# Mutating a helical minibinder against the exodeoxyribonuclease 7 small subunit

The target was the small subunit of exodeoxyribonuclease 7 from Gammaproteobacteria: MSDTEHTPSFEASMARLETLVSEMESGSLSIEASLQAFEEGIRLTRQCQQILEQAEQKVKLLTEEKGEILATPFNDPEADA

The starting design was a 78-residue minibinder: MSKIEKIYAKLEIIGIINEGLKEARDALKALLALKENGIEITEEEKKEMFEKIKEALKLLFEKLKTIKEIEEEIKKMQ

Backbone model:
């Protein structure tokens, strides 16, 4: 779980989110602190956007190289977004 | 289910989570706008705000978990 590059790992980000949820469940946070927890949560997940983009790109490349996967329909969930 | 179909199913889950997060963010912006205009937020509205934030944080956690699963599925395809 060591992160030396200013970028938290998935595990660190998930552990931080669990902590934030636990603090919210305790009912001890002020409105301001709760909003800061939400903003921090957004920031933690935003850094993962590149992984999603890389995942979509890899799936597209594998589809083009494998050929056989093109016979299986892709259901793109973001077509409804 | 093929490995590509598994990944697309997880991307669909990400889309659903993103819609829930957008709804939570919009609701929180509306409440903040009331406060900034000097309108007192009732105790019931504060409680609802806490619940929305809590739900949003749980959705963010599920989003990260799903992203990790997608990355792992891609590694299996290598």
């Amino acid at each position: 779980m060591s992160d030396t590059e200013h970028t938290p790992s998935f595990e660190a980000s998930m552990a931080r989110l669990e902590t934030l949820v636990s603090e919210m469940e305790s009912g001890s946070l002020s409105i301001e602190a709760s909003l800061q927890a939400f903003e921090e949560g957004i920031r933690l997940t935003r850094q993962c956007q590149q992984i999603l983009e890389q995942a979509e790109q890899k799936v597209k490349l594998l589809t083009e190289e494998k050929g056989e996967i093109l016979a299986t329909p892709f259901n793109d969930p973001e077509a409804d977004a | 289910m093929s490995k590509i179909e598994k990944i697309y199913a997880k991307l669909e889950i990400i889309g659903i989570i993103n819609e829930g997060l957008k709804e939570a963010r919009d609701a929180l912006k509306a409440l903040l706008a009331l406060k900034e205009n000097g309108i007192e937020i009732t105790e019931e509205e504060k409680k609802e705000m806490f619940e929305k934030i809590k739900e949003a944080l749980k959705l963010l956690f599920e989003k990260l978990k799903t992203i990790k699963e997608i990355e792992e599925e891609i590694k299996k395809m290598q």

The site was a long, mostly helical and largely hydrophobic surface. The binder's second helix ran along it, from the target's Leu29 and Ile31 at one end, past Leu17, Phe38 and Thr45, to Leu62 at the other. Its first helix added contacts with the target's Leu35, Phe38, Leu52 and Val59. All structures and outcomes described here were computed, and none was measured in an experiment.

## 1. Position 50

Introducing lysine in place of Phe50, in the binder's second helix, increased its predicted affinity for the target. The phenylalanine had rested against the target's Met24, Leu29, Ser30, Ile31 and Ser34. Lysine kept Met24 and Ile31 and hydrogen-bonded to the backbone of Leu29. A flexible chain with a charged tip probably suited this loop, with its accessible backbone, better than a ring did. The mutation was carried forward.

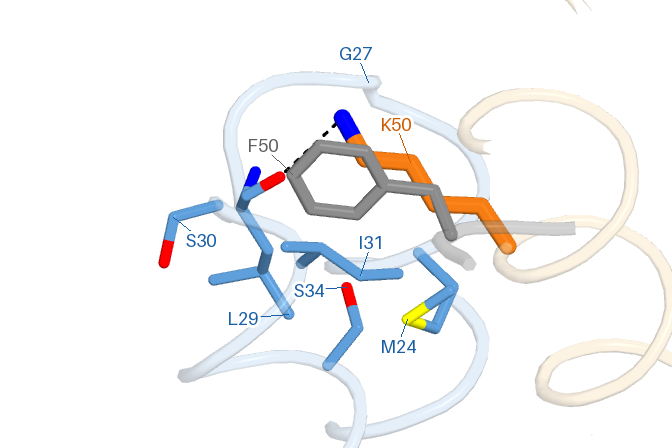
Lysine in place of Phe50 near the target's Met24, Leu29 and Ile31, with the old side chain gray, the new one orange and target residues blue. These views use one predicted model apiece and draw its polar contacts as dashes; the text follows the consensus of the predictions, so the two can differ.

## 2. Positions 60 and 71

With valine in place of Leu60 and tyrosine in place of Glu71, predicted binding fell below that of the best design so far. Leu60 had reached the target's Leu17, Phe38, Gly41, Ile42 and Thr45, whereas valine held only Leu17 and Gly41. Tyr71 kept the target's Ile51 and added Thr7 and Phe10. This variant alone could not apportion the loss, and both mutations were dropped.

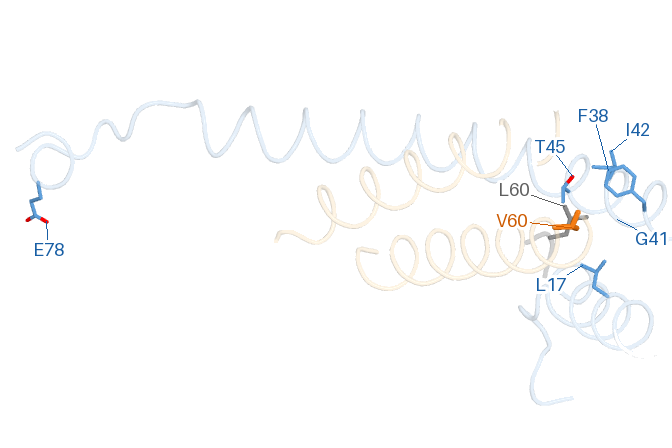
Valine in place of Leu60, with the target's Leu17, Phe38, Gly41, Ile42 and Thr45.

## 3. Position 50

The variant with leucine in place of Lys50 seemed, in the model, to have lower affinity than the best design so far. Leucine still touched the target's Met24 and Ile31, but could not hydrogen-bond to Leu29. Both hydrophobic residues had now fared worse than lysine, suggesting a preference for a polar tip. Lys50 stayed.

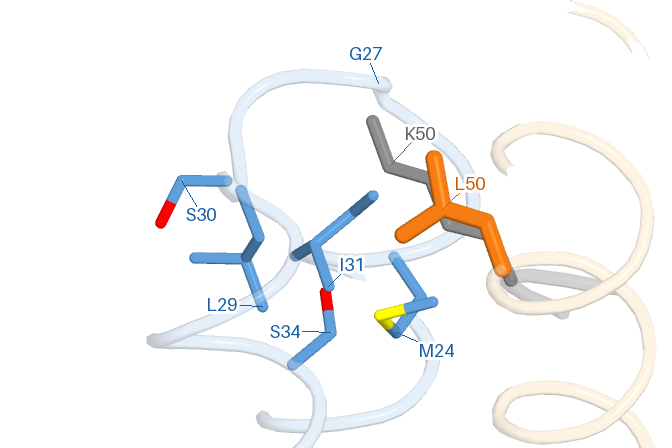
Leucine in place of Lys50, with the target's Met24, Leu29 and Ile31.

## 4. Position 60

Valine in place of Leu60, this time alone, gave a loss in predicted affinity. It touched the target's Gly41 and Thr45 but gave up Leu17, Phe38 and Ile42, and the binder's Leu57 and Phe61 also shed contacts. Short and branched close to the backbone, valine probably could not reach across this stretch, which may also account for variant 2. Leucine was kept.

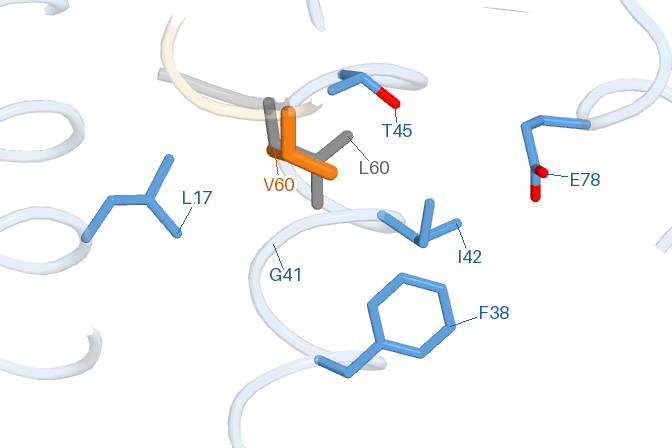
Valine in place of Leu60, with the target's Leu17, Phe38, Gly41, Ile42 and Thr45.

## 5. Position 35

Glutamate in place of Lys35, in the first helix, appeared neutral for predicted binding. The lysine's salt bridge to the target's Glu32 disappeared, and glutamate found no lasting partner. That ion pair was evidently worth little, perhaps because water competes well at the rim of an interface. The mutation was not adopted.

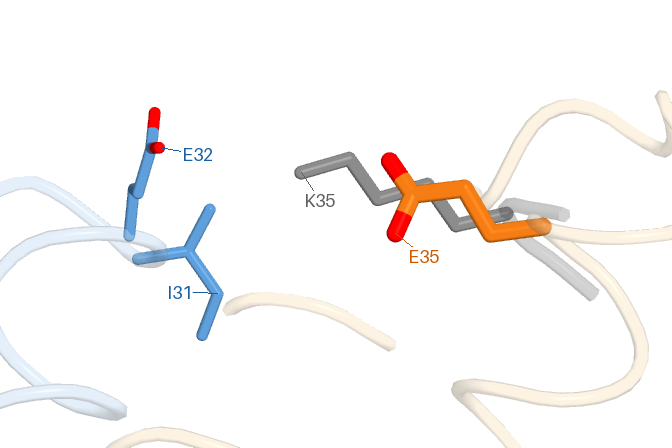
Glutamate in place of Lys35, with the target's Ile31 and Glu32.

## 6. Position 71

Introducing tyrosine in place of Glu71 by itself left predicted affinity about unchanged. The position traded the target's Ile51 for Phe10, while the binder's Glu72 came close to the like-charged Glu11 of the target. The ring brought no net benefit, which pointed further to valine as the trouble in variant 2. Glu71 remained.

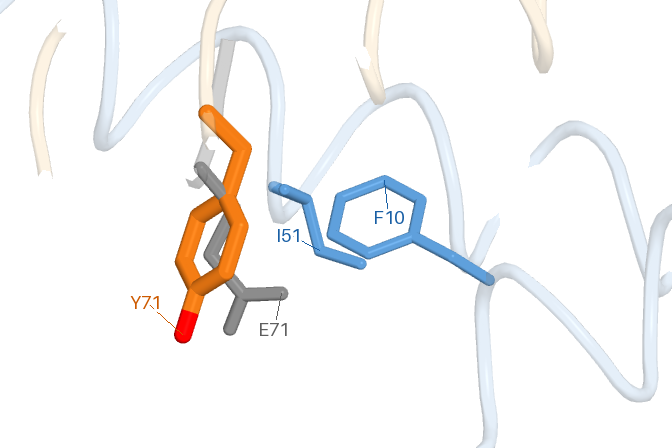
Tyrosine in place of Glu71, with the target's Phe10 and Ile51.

## 7. Positions 11 and 60

With phenylalanine in place of Leu11 and asparagine in place of Leu60, predicted binding rose above that of the best design so far. In the first helix, Phe11 kept the target's Glu56, left Phe74 and gained Leu52 and Ala55. Asn60 gave up the target's Phe38 and Ile42 but retained Leu17 and hydrogen-bonded to Thr45 and the backbone of Gly41. An amide could thus replace lost hydrophobic contact with polar bonds, as valine could not. Neither mutation was tested alone, so the credit belonged to the pair, and both were carried forward.

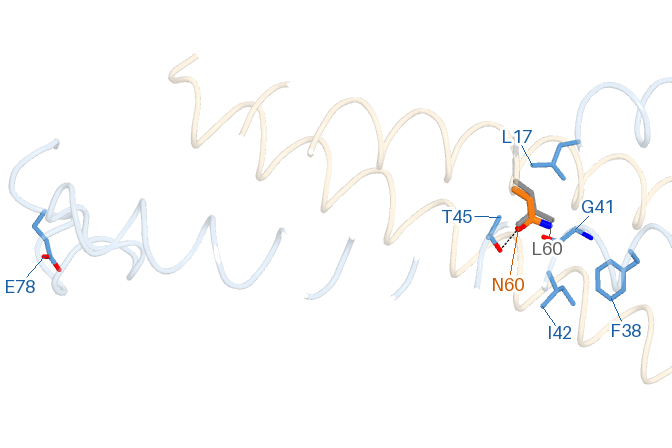
Asparagine in place of Leu60, with the target's Leu17, Gly41 and Thr45.

## 8. Position 61

The variant with leucine in place of Phe61 had much the same modelled affinity as the best design so far. Leucine met the same target residues, Met14, Leu17 and Glu18, although the neighboring Asn60 lost its bond to Gly41. The patch apparently did not require an aromatic ring. Phe61 was retained.

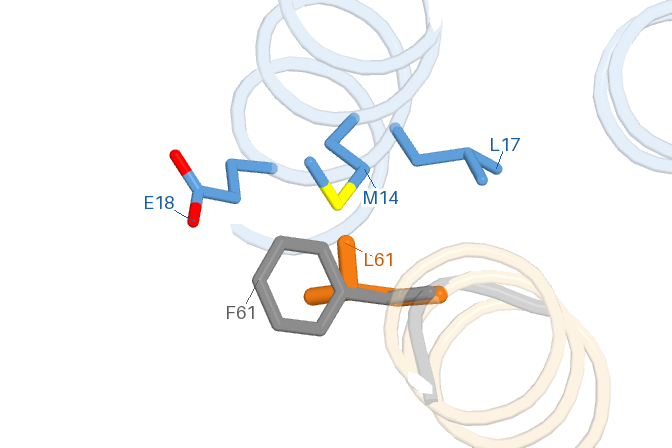
Leucine in place of Phe61, with the target's Met14, Leu17 and Glu18.

## 9. Position 74

Tyrosine in place of Ile74, late in the second helix, brought a loss in computed affinity. Isoleucine had nestled against the target's Ala55, Lys58 and Val59, while tyrosine touched only Lys58. The long, flat ring presumably could not settle where a compact aliphatic side chain had. Ile74 stayed.

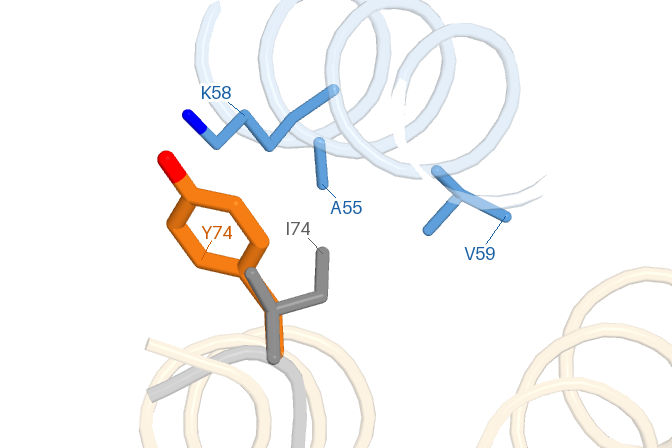
Tyrosine in place of Ile74, with the target's Ala55, Lys58 and Val59.

## 10. Position 64

Methionine in place of Leu64 appeared to boost predicted binding. It preserved contacts with the target's Ser13, Met14, Leu17, Thr45 and Cys48 and also reached Phe10, while the binder's Ile67 regained Cys48. A longer, unbranched hydrophobic chain probably fitted this pocket better. The gain came despite lost hydrogen bonds from the binder's Asn60 to Thr45 and from its Tyr8 to Thr63. Met64 was carried forward.

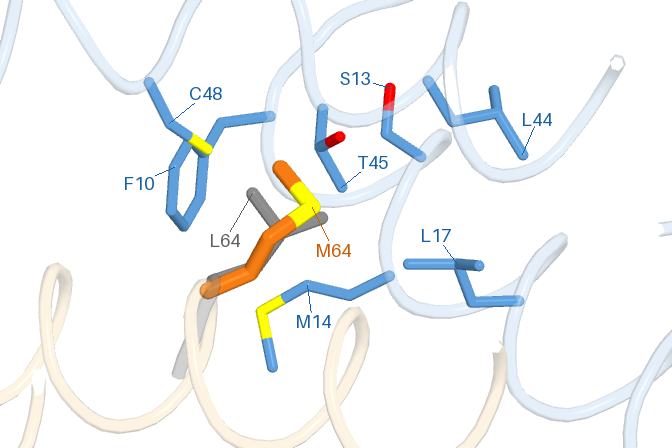
Methionine in place of Leu64, with the target's Phe10, Ser13, Met14, Leu17, Thr45 and Cys48.

## 11. Positions 7 and 61

Introducing valine in place of Ile7 and tyrosine in place of Phe61 decreased predicted affinity. Val7, in the first helix, still touched the target's Val59, and Tyr61 still met Met14, Leu17 and Glu18. The contacts therefore did not explain the loss, and neither mutation could be singled out. Both were dropped.

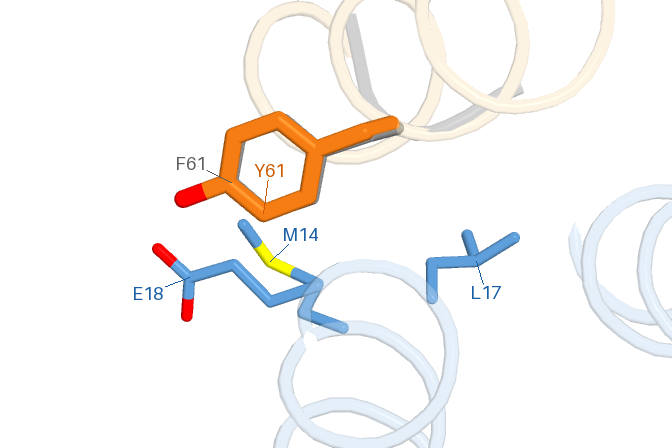
Tyrosine in place of Phe61, with the target's Met14, Leu17 and Glu18.

## 12. Positions 21 and 56

With tyrosine in place of Leu21 and isoleucine in place of Ala56, predicted binding improved on the best design so far. Leu21, in the first helix, had made no persistent contact, and tyrosine only grazed the target's Phe38 and Ile42. In the second helix, Ile56 lay against Phe38 as alanine had. The added bulk may have enclosed that ring more snugly, though the contacts changed little and neither mutation was isolated. Both were carried forward.

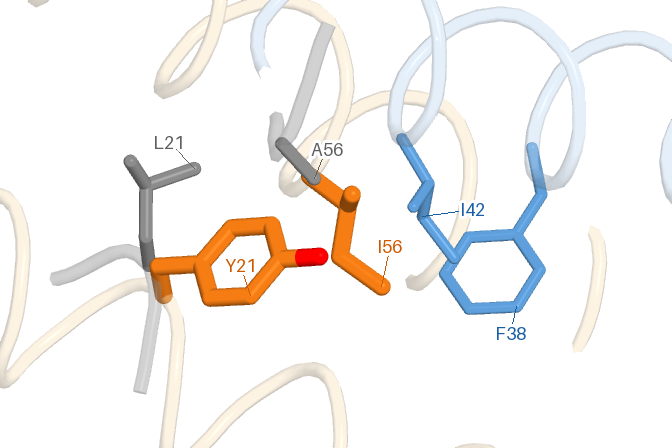
Isoleucine in place of Ala56 and tyrosine in place of Leu21, with the target's Phe38 and Ile42.

## 13. Position 64

The variant with glutamine in place of Met64 had seemingly lower affinity, as modelled, than the best design so far. Glutamine kept the target's Phe10, Met14, Leu17 and Cys48, lost Thr45, and hydrogen-bonded to Ser13 and the backbone of Leu44. Those bonds probably failed to repay the cost of taking an amide out of water and into a mostly hydrophobic pocket. Met64 stayed.

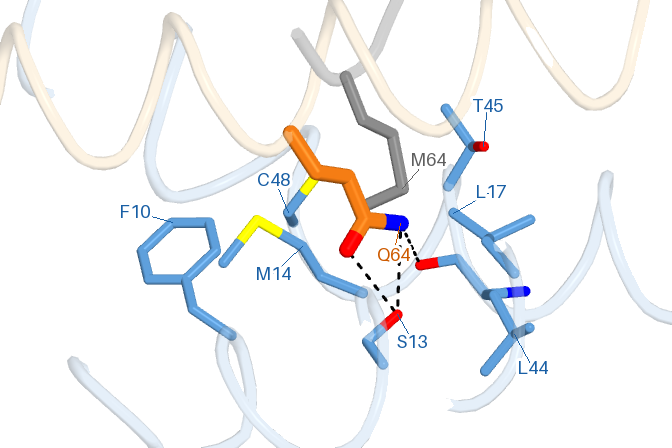
Glutamine in place of Met64, with the target's Phe10, Ser13, Met14, Leu17, Leu44 and Cys48.

## 14. Position 50

Arginine in place of Lys50 produced no real change in predicted affinity. It lacked lysine's bond to the target's Leu29 and only brushed Met24, Ile31 and the residues around them. That particular bond was therefore apparently dispensable, and what lysine and arginine shared, a long chain with a positive tip, seemed to matter more. Lys50 was kept.

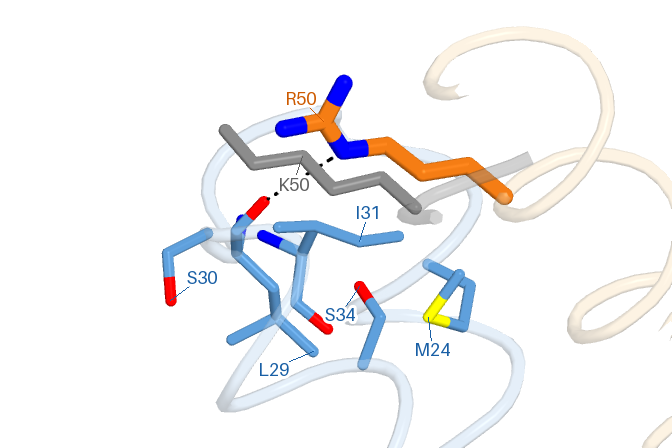
Arginine in place of Lys50, with the target's Met24, Leu29, Ser30, Ile31 and Ser34.

## 15. Position 56

Tryptophan in place of Ile56 appeared to compromise predicted binding severely. The indole extended beyond the target's Phe38 to Gly41 and Ile42, but the binder's Leu57 lost the target's Ala37, and its Met64 lost Thr45. The ring was probably too large and disturbed the fit of the helix around it. Ile56 remained.

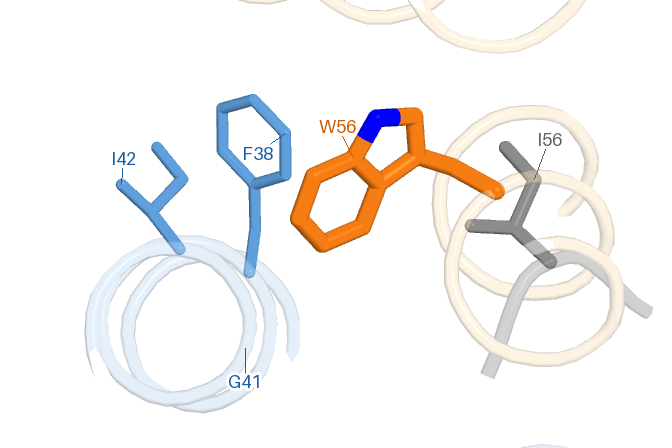
Tryptophan in place of Ile56, with the target's Phe38, Gly41 and Ile42.

## 16. Position 57

Introducing glutamine in place of Leu57 sharply decreased predicted affinity. Leucine had sat against the target's Leu20 and Ala37. With glutamine the binder adopted a different pose, and the residue met Met14, Leu17 and Glu18 instead. Leu57 was likely a hydrophobic anchor holding the second helix in register, and it was retained.

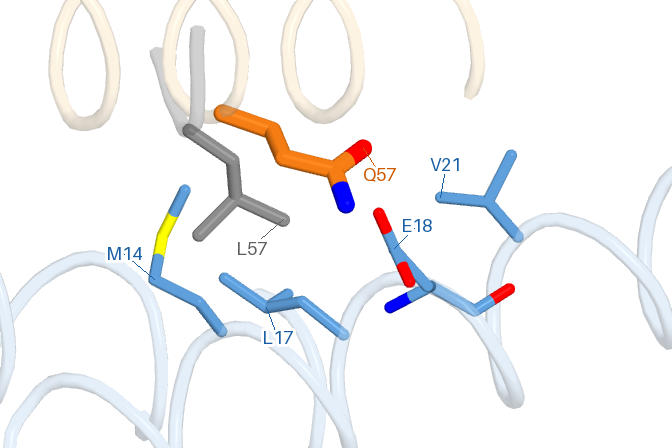
Glutamine in place of Leu57, with the old binder laid onto the new pose and the target's Met14, Leu17, Glu18 and Val21.

## The resulting design

The best design overall was variant 12, carrying Phe11, Tyr21, Lys50, Ile56, Asn60 and Met64. It was predicted to bind far better than the starting design, and its interface was modelled with confidence.

Its sequence was: MSKIEKIYAKFEIIGIINEGYKEARDALKALLALKENGIEITEEEKKEMKEKIKEILKLNFEKMKTIKEIEEEIKKMQ

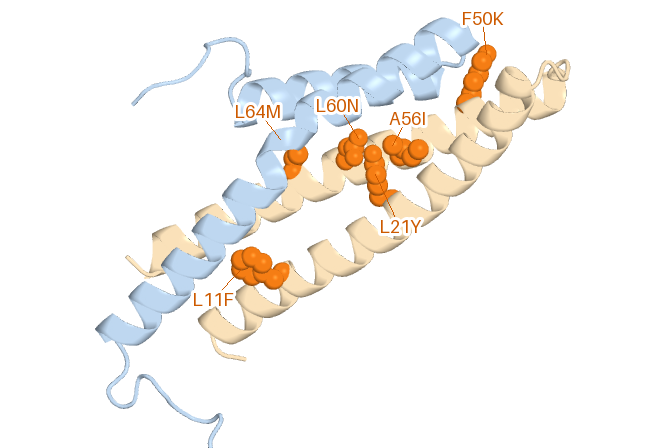
The whole final complex, with the target pale blue, the binder pale orange and side chains that differ from the start as orange spheres.

## What the target wants from a binder

The predictions favored hydrophobic side chains of well-matched size along the binder's second helix: leucine at 57 against the target's Leu20 and Ala37, methionine at 64 in the pocket around Phe10, Leu17 and Cys48, and isoleucine at 74 against Ala55 and Val59. Position 61 accepted phenylalanine or leucine. Isoleucine at 56, beside the target's Phe38, was favored together with tyrosine at 21.

Polar side chains had particular places. Position 50 preferred lysine or arginine beside the target's Leu29 loop, and asparagine at 60, near Thr45, was favored together with phenylalanine at 11. Single mutations at 35 and 71 made little difference.

The predictions argued most strongly against tryptophan at 56 and glutamine at 57, and also against phenylalanine or leucine at 50, valine at 60, glutamine at 64 and tyrosine at 74. Extra contacts or hydrogen bonds were no assurance of better predicted binding when a side chain's size or polarity did not suit its surroundings.